Q: What surface of the target does this binder cover?

A: The target is nicotinamide-nucleotide adenylyltransferase from Methanobrevibacter. The 63-residue helical minibinder lies across a largely hydrophobic helix face and reaches into the neighbouring strands and loops.

Q: Here is the target sequence: MNKVRGILIGRMQPVHNGHMQIIDKILDEVDEIIIGIGSAQLSHEIKDPFTAGERILMMSQALAERDVDPSRYYIIPMQDINFNAIWVAHVKMITPPFSIVYSGNPLVKQLFSEEGFEVRQPPLYDRLHLSGTEVRKRILNDDNWQELVPDATVKILNEINGVNRLKNLSVKEISDI

And here is the starting binder: DEYAKEIIEILKKHPDDISGHPKAQKIFFDIIYDVDDEEEDELLKELLKYLKEILEKRKKKKK

Predicted starting complex, target first:
């Protein structure tokens, strides 16, 4: 009895509605999804403000809000390794077996394809131009960032004082003014 | 993609060259983990540029 598993890897800085829409569509195609939280060792930086633990909590609570069965997903933090050429082998070592990779990124597609994996384009939702960059930009500008993220992400940012964290990180950059 | 294939060829031929260069490491993982980022082509070009610069410095040191 072999499960069909897909993998989706992203920074999730923070988890936003685009991630959740992609995950919903992937779960229509696979039995289980592996959700890789990239650059797990980075936090408290302008492009990477939130810890891996905070992002894991955002993702797990966002999945619970959507009534996704916990048996259908794995949330796995992934550190940046020093040997880029073996990144696929590293991913395989720290994850359950998977056969389908969801990525539109040309470098990810090439790396996994060379190792014999099937690579699928993630479902795109062009009507929503969602990105971590746009979410973080709106936070810094006091714009409506909450509409772009799950309620879980809003709750967690409030609990960790995440808006102030990001603003404090940006103090030494003039571009945010 | 042409840039992605060229980058991978360099990484295969020179597997140790990137591990010692933090900027190239960061660009690589910025690309890998920002798969939905709007600037993929620019980051790929930047990574390729940095990889070539690393290789050129290595040639000059051998002389």
């Amino acid at each position: 009895m072999n499960k069909v598993r897909g993998i989706l890897i992203g920074r999730m800085q923070p988890v936003h509605n685009g991630h959740m829409q992609i995950i919903d569509k992937i779960l229509d195609e696979v039995d289980e999804i592996i959700i890789g939280i990239g650059s797990a060792q980075l936090s408290h930086e302008i492009k990477d403000p939130f810890t891996a633990g905070e992002r894991i909590l955002m993702m797990s609570q966002a999945l619970a809000e959507r009534d996704v069965d916990p048996s259908r997903y794995y949330i796995i933090p992934m550190q940046d390794i020093n040997f880029n050429a073996i990144w696929v082998a590293h991913v395989k070592m720290i994850t359950p077996p998977f056969s389908i990779v969801y990525s539109g990124n040309p470098l990810v597609k090439q790396l996994f394809s060379e190792e014999g994996f099937e690579v699928r384009q993630p479902p795109l939702y062009d009507r929503l131009h969602l990105s971590g960059t746009e979410v973080r930009k709106r936070i810094l500008n006091d714009d409506n960032w909450q509409e772009l993220v799950p309620d879980a992400t809003v709750k967690i940012l409030n609990e960790i004082n995440g808006v102030n964290r990001l603003k404090n990180l940006s103090v030494k950059e003039i571009s945010d003014i | 993609d042409e840039y992605a294939k060229e980058i991978i060829e360099i990484l295969k031929k020179h597997p140790d060259d990137i591990s010692g260069h933090p900027k190239a490491q960061k660009i690589f993982f910025d690309i890998i983990y920002d798969v939905d980022d709007e600037e993929e082509d620019e980051l790929l070009k930047e990574l390729l540029k940095y990889l070539k610069e690393i290789l050129e410095k290595r040639k000059k040191k051998k002389k």

How are changes to it judged?

A: All structures and outcomes are computed, not measured, with each effect drawn from comparing modelled interfaces. Each round alters the baseline, meaning the best binder so far.

Q: What happens with F29I and I32V in the first round?

A: Computed binding goes down. Binder F29 touches target D80, I81 and W87, whereas isoleucine reaches only D80. Valine at 32 keeps the same partners, target W87, L107 and V108, so position 29 is the likelier cause.

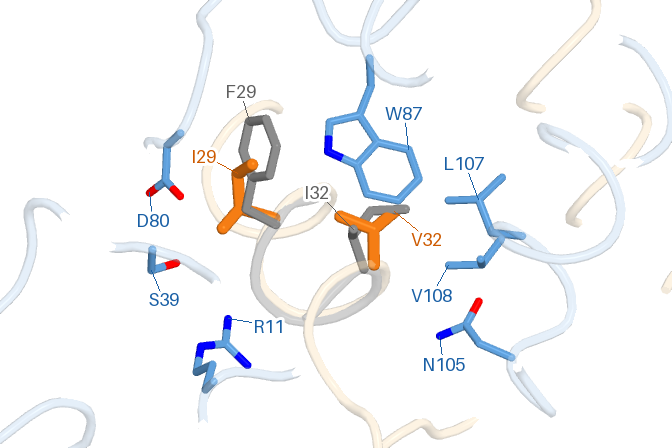
F29I and I32V are shown with old side chains gray, new ones orange, and target residues, including D80, W87 and L107, blue. Dashes in these pictures mark polar contacts in a single prediction; the text follows the consensus of the predictions, so the two can differ.

Q: What about F29P with E38K?

A: Predicted affinity falls sharply. Neither new residue can be placed reliably, leaving the fate of binder E38's hydrogen bond to target S131 unknown. Proline lacks a backbone NH and may disrupt the binder's second helix.

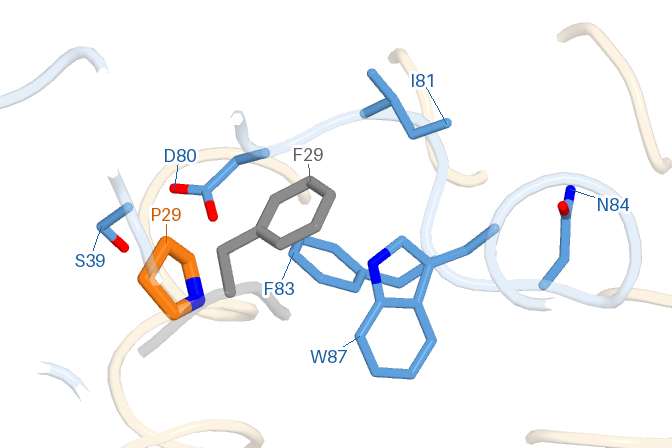
F29P is shown beside target D80, I81 and W87.

Q: And F29T with Y33Q?

A: The pair is predicted to weaken binding greatly. Binder Y33 nestles among target I9, R11, G38, S39 and W87, with a backbone hydrogen bond to R11. Removing two aromatic rings plausibly leaves this region underfilled, though the new arrangement is uncertain.

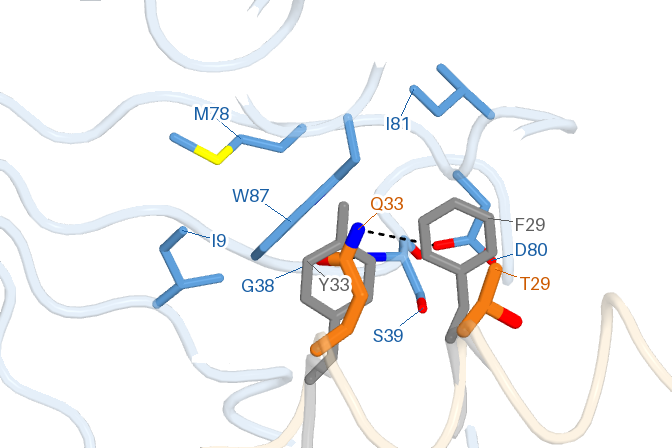
Y33Q and F29T appear with target I9, G38, S39 and W87.

Q: How do D1Y and Q25S fare?

A: They are predicted to diminish binding. In the baseline, binder D1 rests on target P106, while Q25 touches target N82 and hydrogen-bonds to the I81 backbone. Serine may be too short to do likewise, but neither replacement has a dependable modelled position.

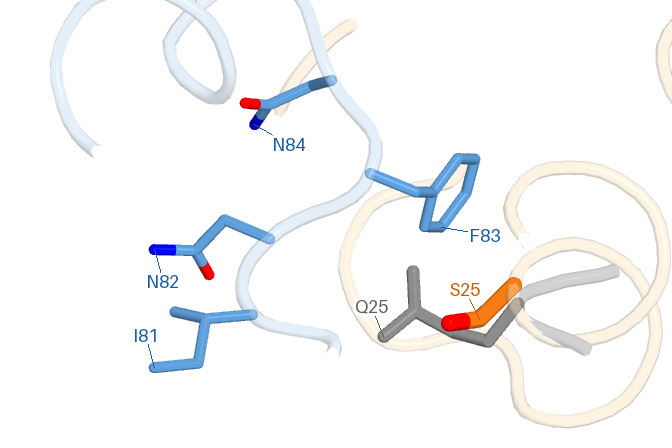
Q25S is shown near target I81 and N82.

Q: What do I18S and L44W do?

A: Computed binding drops. Binder I18 only grazes target N84, while L44 lies against target P106 and L107. Tryptophan might crowd that spot, although the geometry is too uncertain to blame either change.

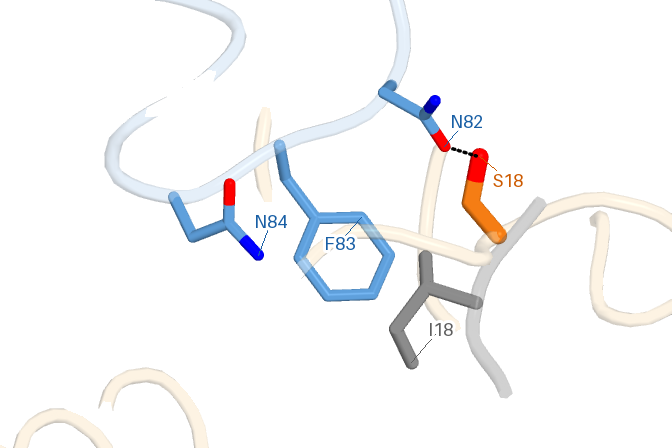
I18S appears beside target N82, F83 and N84.

Q: What comes of F29N with V35D?

A: Predicted affinity rises, and both changes enter the baseline. Binder N29 gives up the ring's contact with target W87, but stays against D80 and hydrogen-bonds to the I81 backbone. Where V35 merely brushes target I9, aspartate meets G10 and R11 and hydrogen-bonds to H19 and the backbones of R11 and M12. Binder Y33 gains target M78 and a bond to the Q79 backbone, while target R11 loses its packing with Y33 and its salt bridge to binder D30. Short polar side chains may suit these exposed loop backbones, but neither change is isolated.

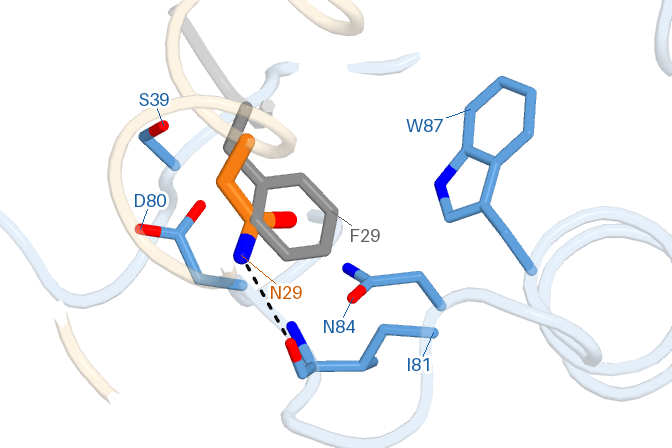
F29N is shown with target D80, I81 and W87.

Q: From there, what about I8V and I32V?

A: Computed binding goes up, so both are kept. Binder V8 lets go of target L107 but retains Q110 and L111, and V32 still meets target W87, L107 and V108. Target L107 also trades binder A4 for I7. The helices may settle differently, though these contacts do not clearly explain the gain.

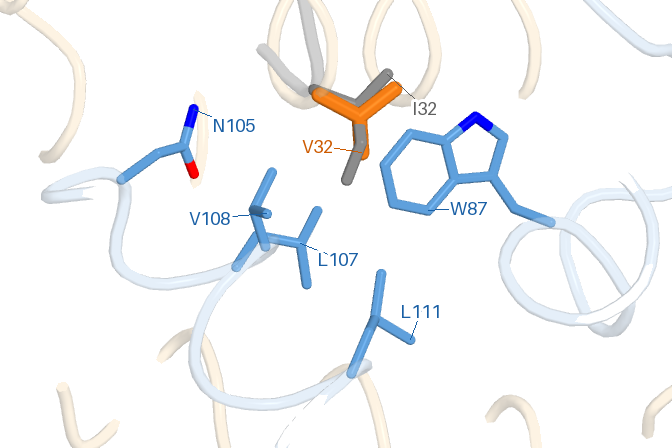
I32V appears among target W87, L107 and V108.

Q: What follows from L11Q and D36N?

A: Predicted affinity holds about level, and the baseline stays. Binder D36 has a salt bridge to target R136 and hydrogen bonds to G132 and T133; neutral asparagine keeps only a bond to T133. At 11, a faint contact with target A85 gives way to a hydrogen bond with N84, perhaps offsetting that loss.

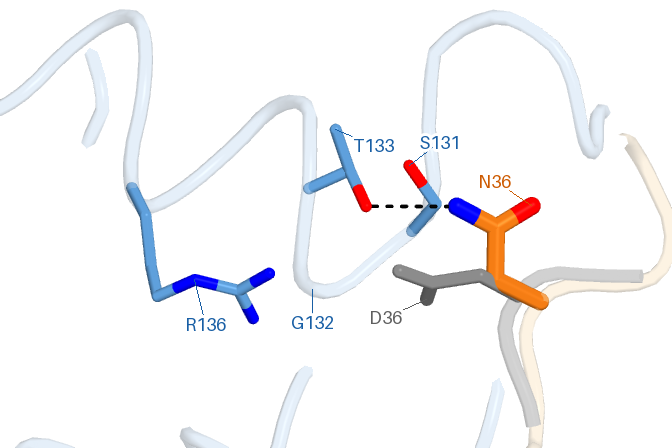
D36N is shown near target G132, T133 and R136.

Q: And Y33F with D35E?

A: Computed binding is essentially unchanged, so neither is adopted. Without the hydroxyl, binder F33 loses hydrogen bonds to target Q79 and W87, yet fills the same pocket. E35 preserves the bonds to target R11, M12 and H19, although binder D36 loses its salt bridge. The ring at 33 seems to matter more than its hydroxyl.

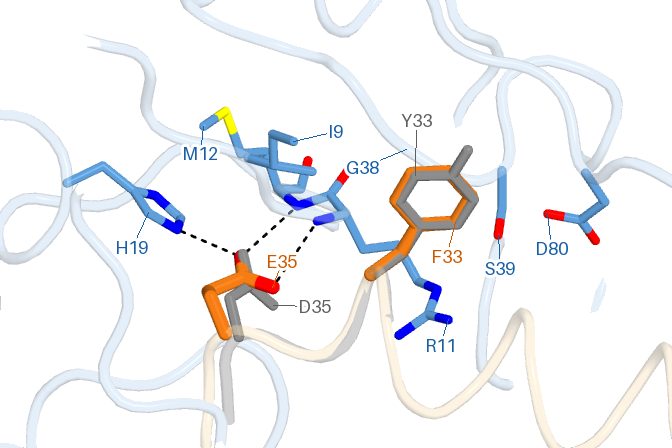
Y33F and D35E appear with target I9, R11, M12 and H19.

Q: How does the binder respond to A4D and F28L?

A: This round is predicted to weaken binding. Binder F28 spans target N84, W87, L107 and L111, whereas leucine touches only F83. Aspartate at 4 extends alanine's contact with target P106 to L107 and Q110, placing a charge beside hydrophobic side chains. Either change could contribute.

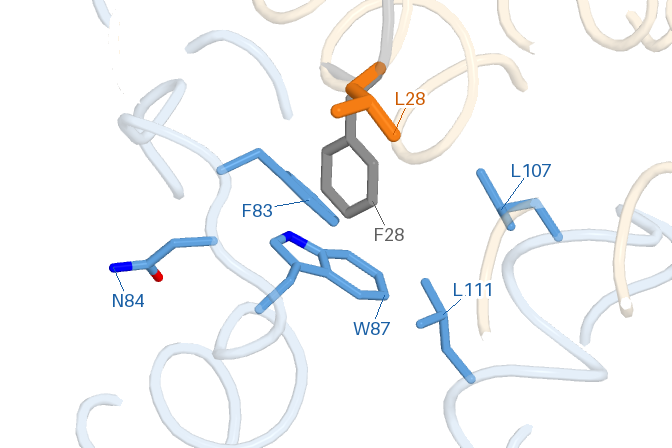
F28L is shown among target F83, W87, L107 and L111.

Q: What about K5S with P15F?

A: Predicted affinity hardly moves, and neither carries forward. Shortening binder residue 5 nearly removes its contact with target Q110, while phenylalanine at 15 makes fuller contact with target A85. These may be minor or cancelling effects.

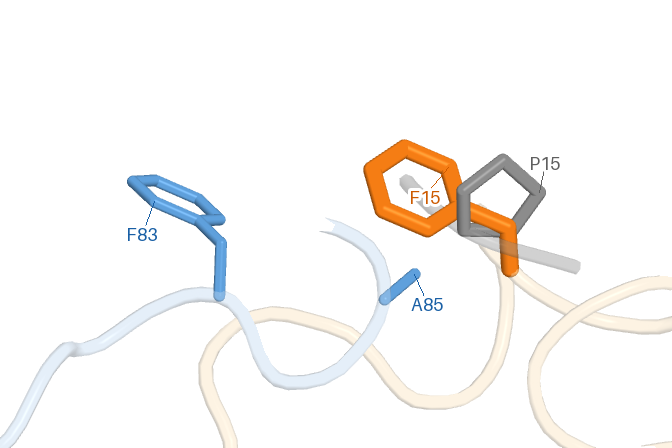
P15F appears beside target F83 and A85.

Q: What happens with S19V and D35V?

A: Computed binding stays about the same, as does the baseline's standing. Binder residue 19 touches target F83 either way. Valine at 35 exchanges the hydrogen bonds to target R11, M12 and H19 for packing against L8 and G10. Binder D36 shifts from bonding target T133 and R136 to H16, and binder E38 bonds to target S131 and T133. This acidic loop may compensate by rearranging.

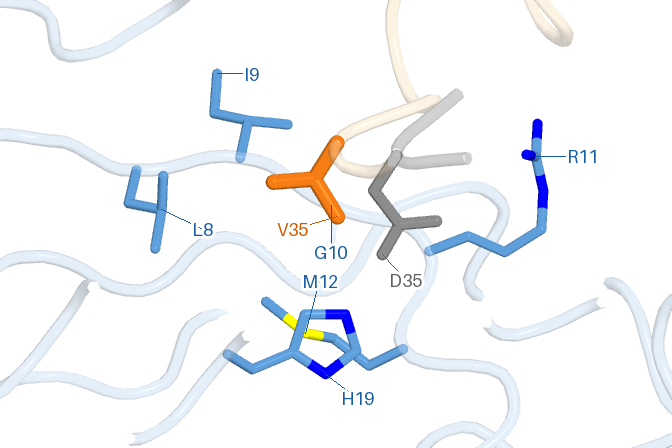
D35V is shown with target L8, G10, R11 and H19.

Q: And L11M with F28N?

A: Predicted affinity falls steeply. Binder N28 hydrogen-bonds to target N84 but abandons W87, L107 and L111, while residue 11 moves from skimming target A85 to touching N84. A small polar group probably suits the hydrophobic patch around 28 poorly, though methionine may share the blame.

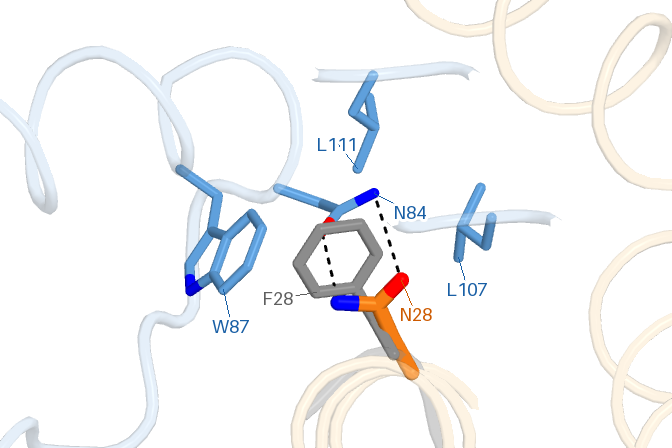
F28N appears among target N84, W87, L107 and L111.

Q: What does F28L do alongside I31L?

A: There is no clear shift in computed binding, so the baseline stands. Binder L28 again touches only target F83. L31 keeps the backbone hydrogen bond to target N105 but loses L107. New contacts from binder A4, L11 and K12 to target Q110, F83 and A85, respectively, may compensate. Leucine at 28 is evidently tolerable in some settings.

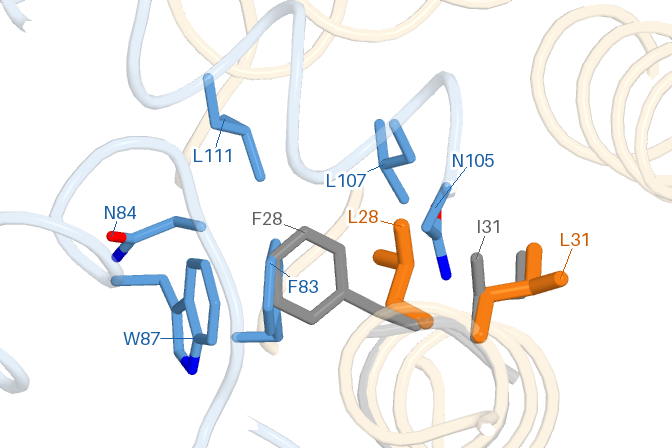
F28L and I31L are shown with target F83, N105 and L107.

Q: How about A4V with A24R?

A: Together they are predicted to diminish binding. Binder V4 adds target L107 and Q110, but its neighbours K5, I7 and V8 lose target Q110, L107 and L111, respectively. Arginine at 24 finds no stable partner, where alanine grazes target N84. Extra bulk at 4 may lever the first helix away.

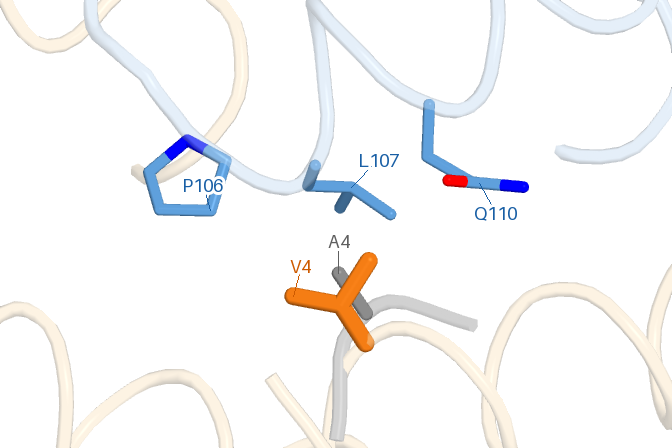
A4V appears against target P106, L107 and Q110.

Q: What is the effect of Q25T and E40M?

A: They are predicted to strengthen binding, and both join the baseline. Binder T25 stays against target N82 without glutamine's hydrogen bond to that residue's backbone. Residue 40 moves from target N105 to P106, whose nonpolar ring plausibly suits methionine. Their separate contributions are unknown.

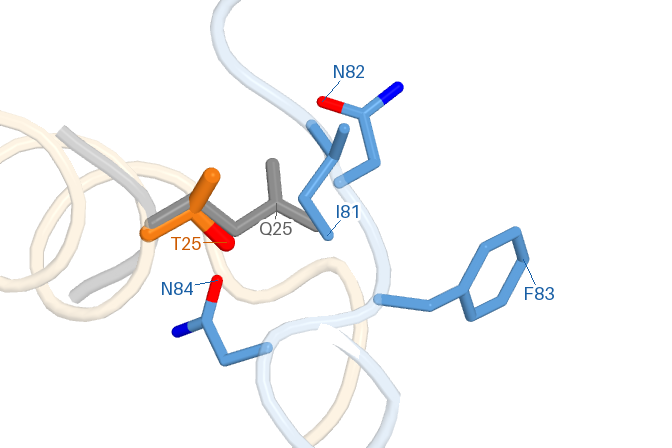
Q25T is shown beside target I81 and N82.

Q: What about D1H and I7V?

A: Predicted affinity is much the same, and neither is retained. Histidine at 1 makes fuller contact with target P106, and valine at 7 still reaches target L107, so the interface changes little.

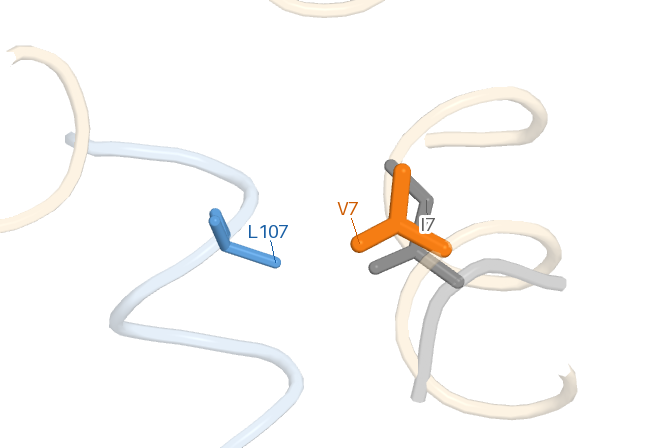
I7V appears next to target L107.

Q: And D1S with D37L?

A: This pair is predicted to boost binding and becomes part of the baseline. Binder D37 has no lasting partner, whereas leucine settles against target G104 and N105. The backbone of binder D34 gains a hydrogen bond to N105, and A4 reaches target Q110. Residue 1 only skims target P106 either way, so the contacts point toward 37 without isolating it.

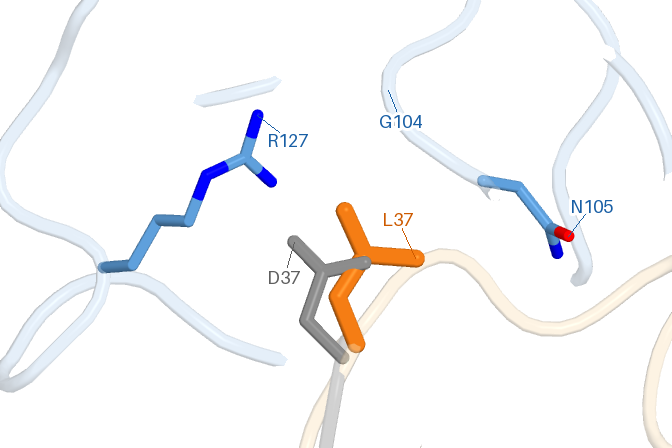
D37L is shown with target G104, N105 and R127.

Q: Which design comes out best overall?

A: The one carrying D1S, I8V, Q25T, F29N, I32V, V35D, D37L and E40M. Its computed binding is far above the start's, and its interface is confidently modelled.

Its sequence is: SEYAKEIVEILKKHPDDISGHPKATKIFNDIVYDDDLEEMDELLKELLKYLKEILEKRKKKKK

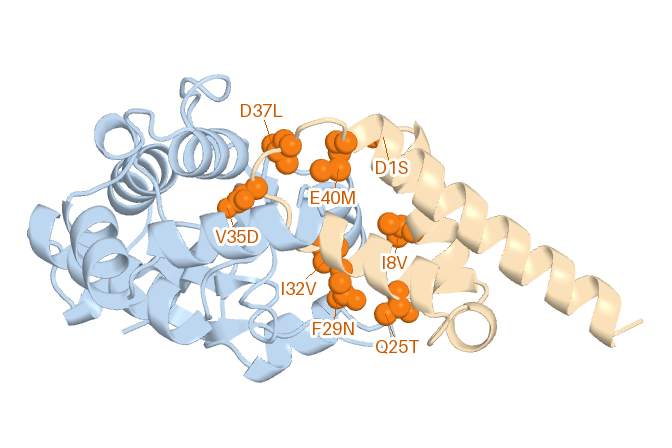
The whole final complex shows the target pale blue, the binder pale orange, and side chains that differ from the start as orange spheres.

Q: So what does this target want from a binder?

A: The predictions favor a hydrophobic centre, with binder F28, I31 and V32 covering the patch formed by target W87, L107, V108 and L111, and an aromatic ring at 33 beside target I9 and M78. Along the target helix, they favor a small alanine at binder position 4 and modest aliphatic side chains at 7 and 8.

Around that centre, they favor short polar residues at binder positions 25, 29 and 35, facing target loops, although the hydrogen bonds from 35 and 36 appear replaceable. Nonpolar side chains at 37, 40 and 44 suit the target stretch from G104 to L107.

Designs with proline at 29, polar replacements for the rings at 28 or 33, or more bulk at 4 or 44 all lose predicted affinity. Because the changes come in pairs, these preferences for single positions remain inferences.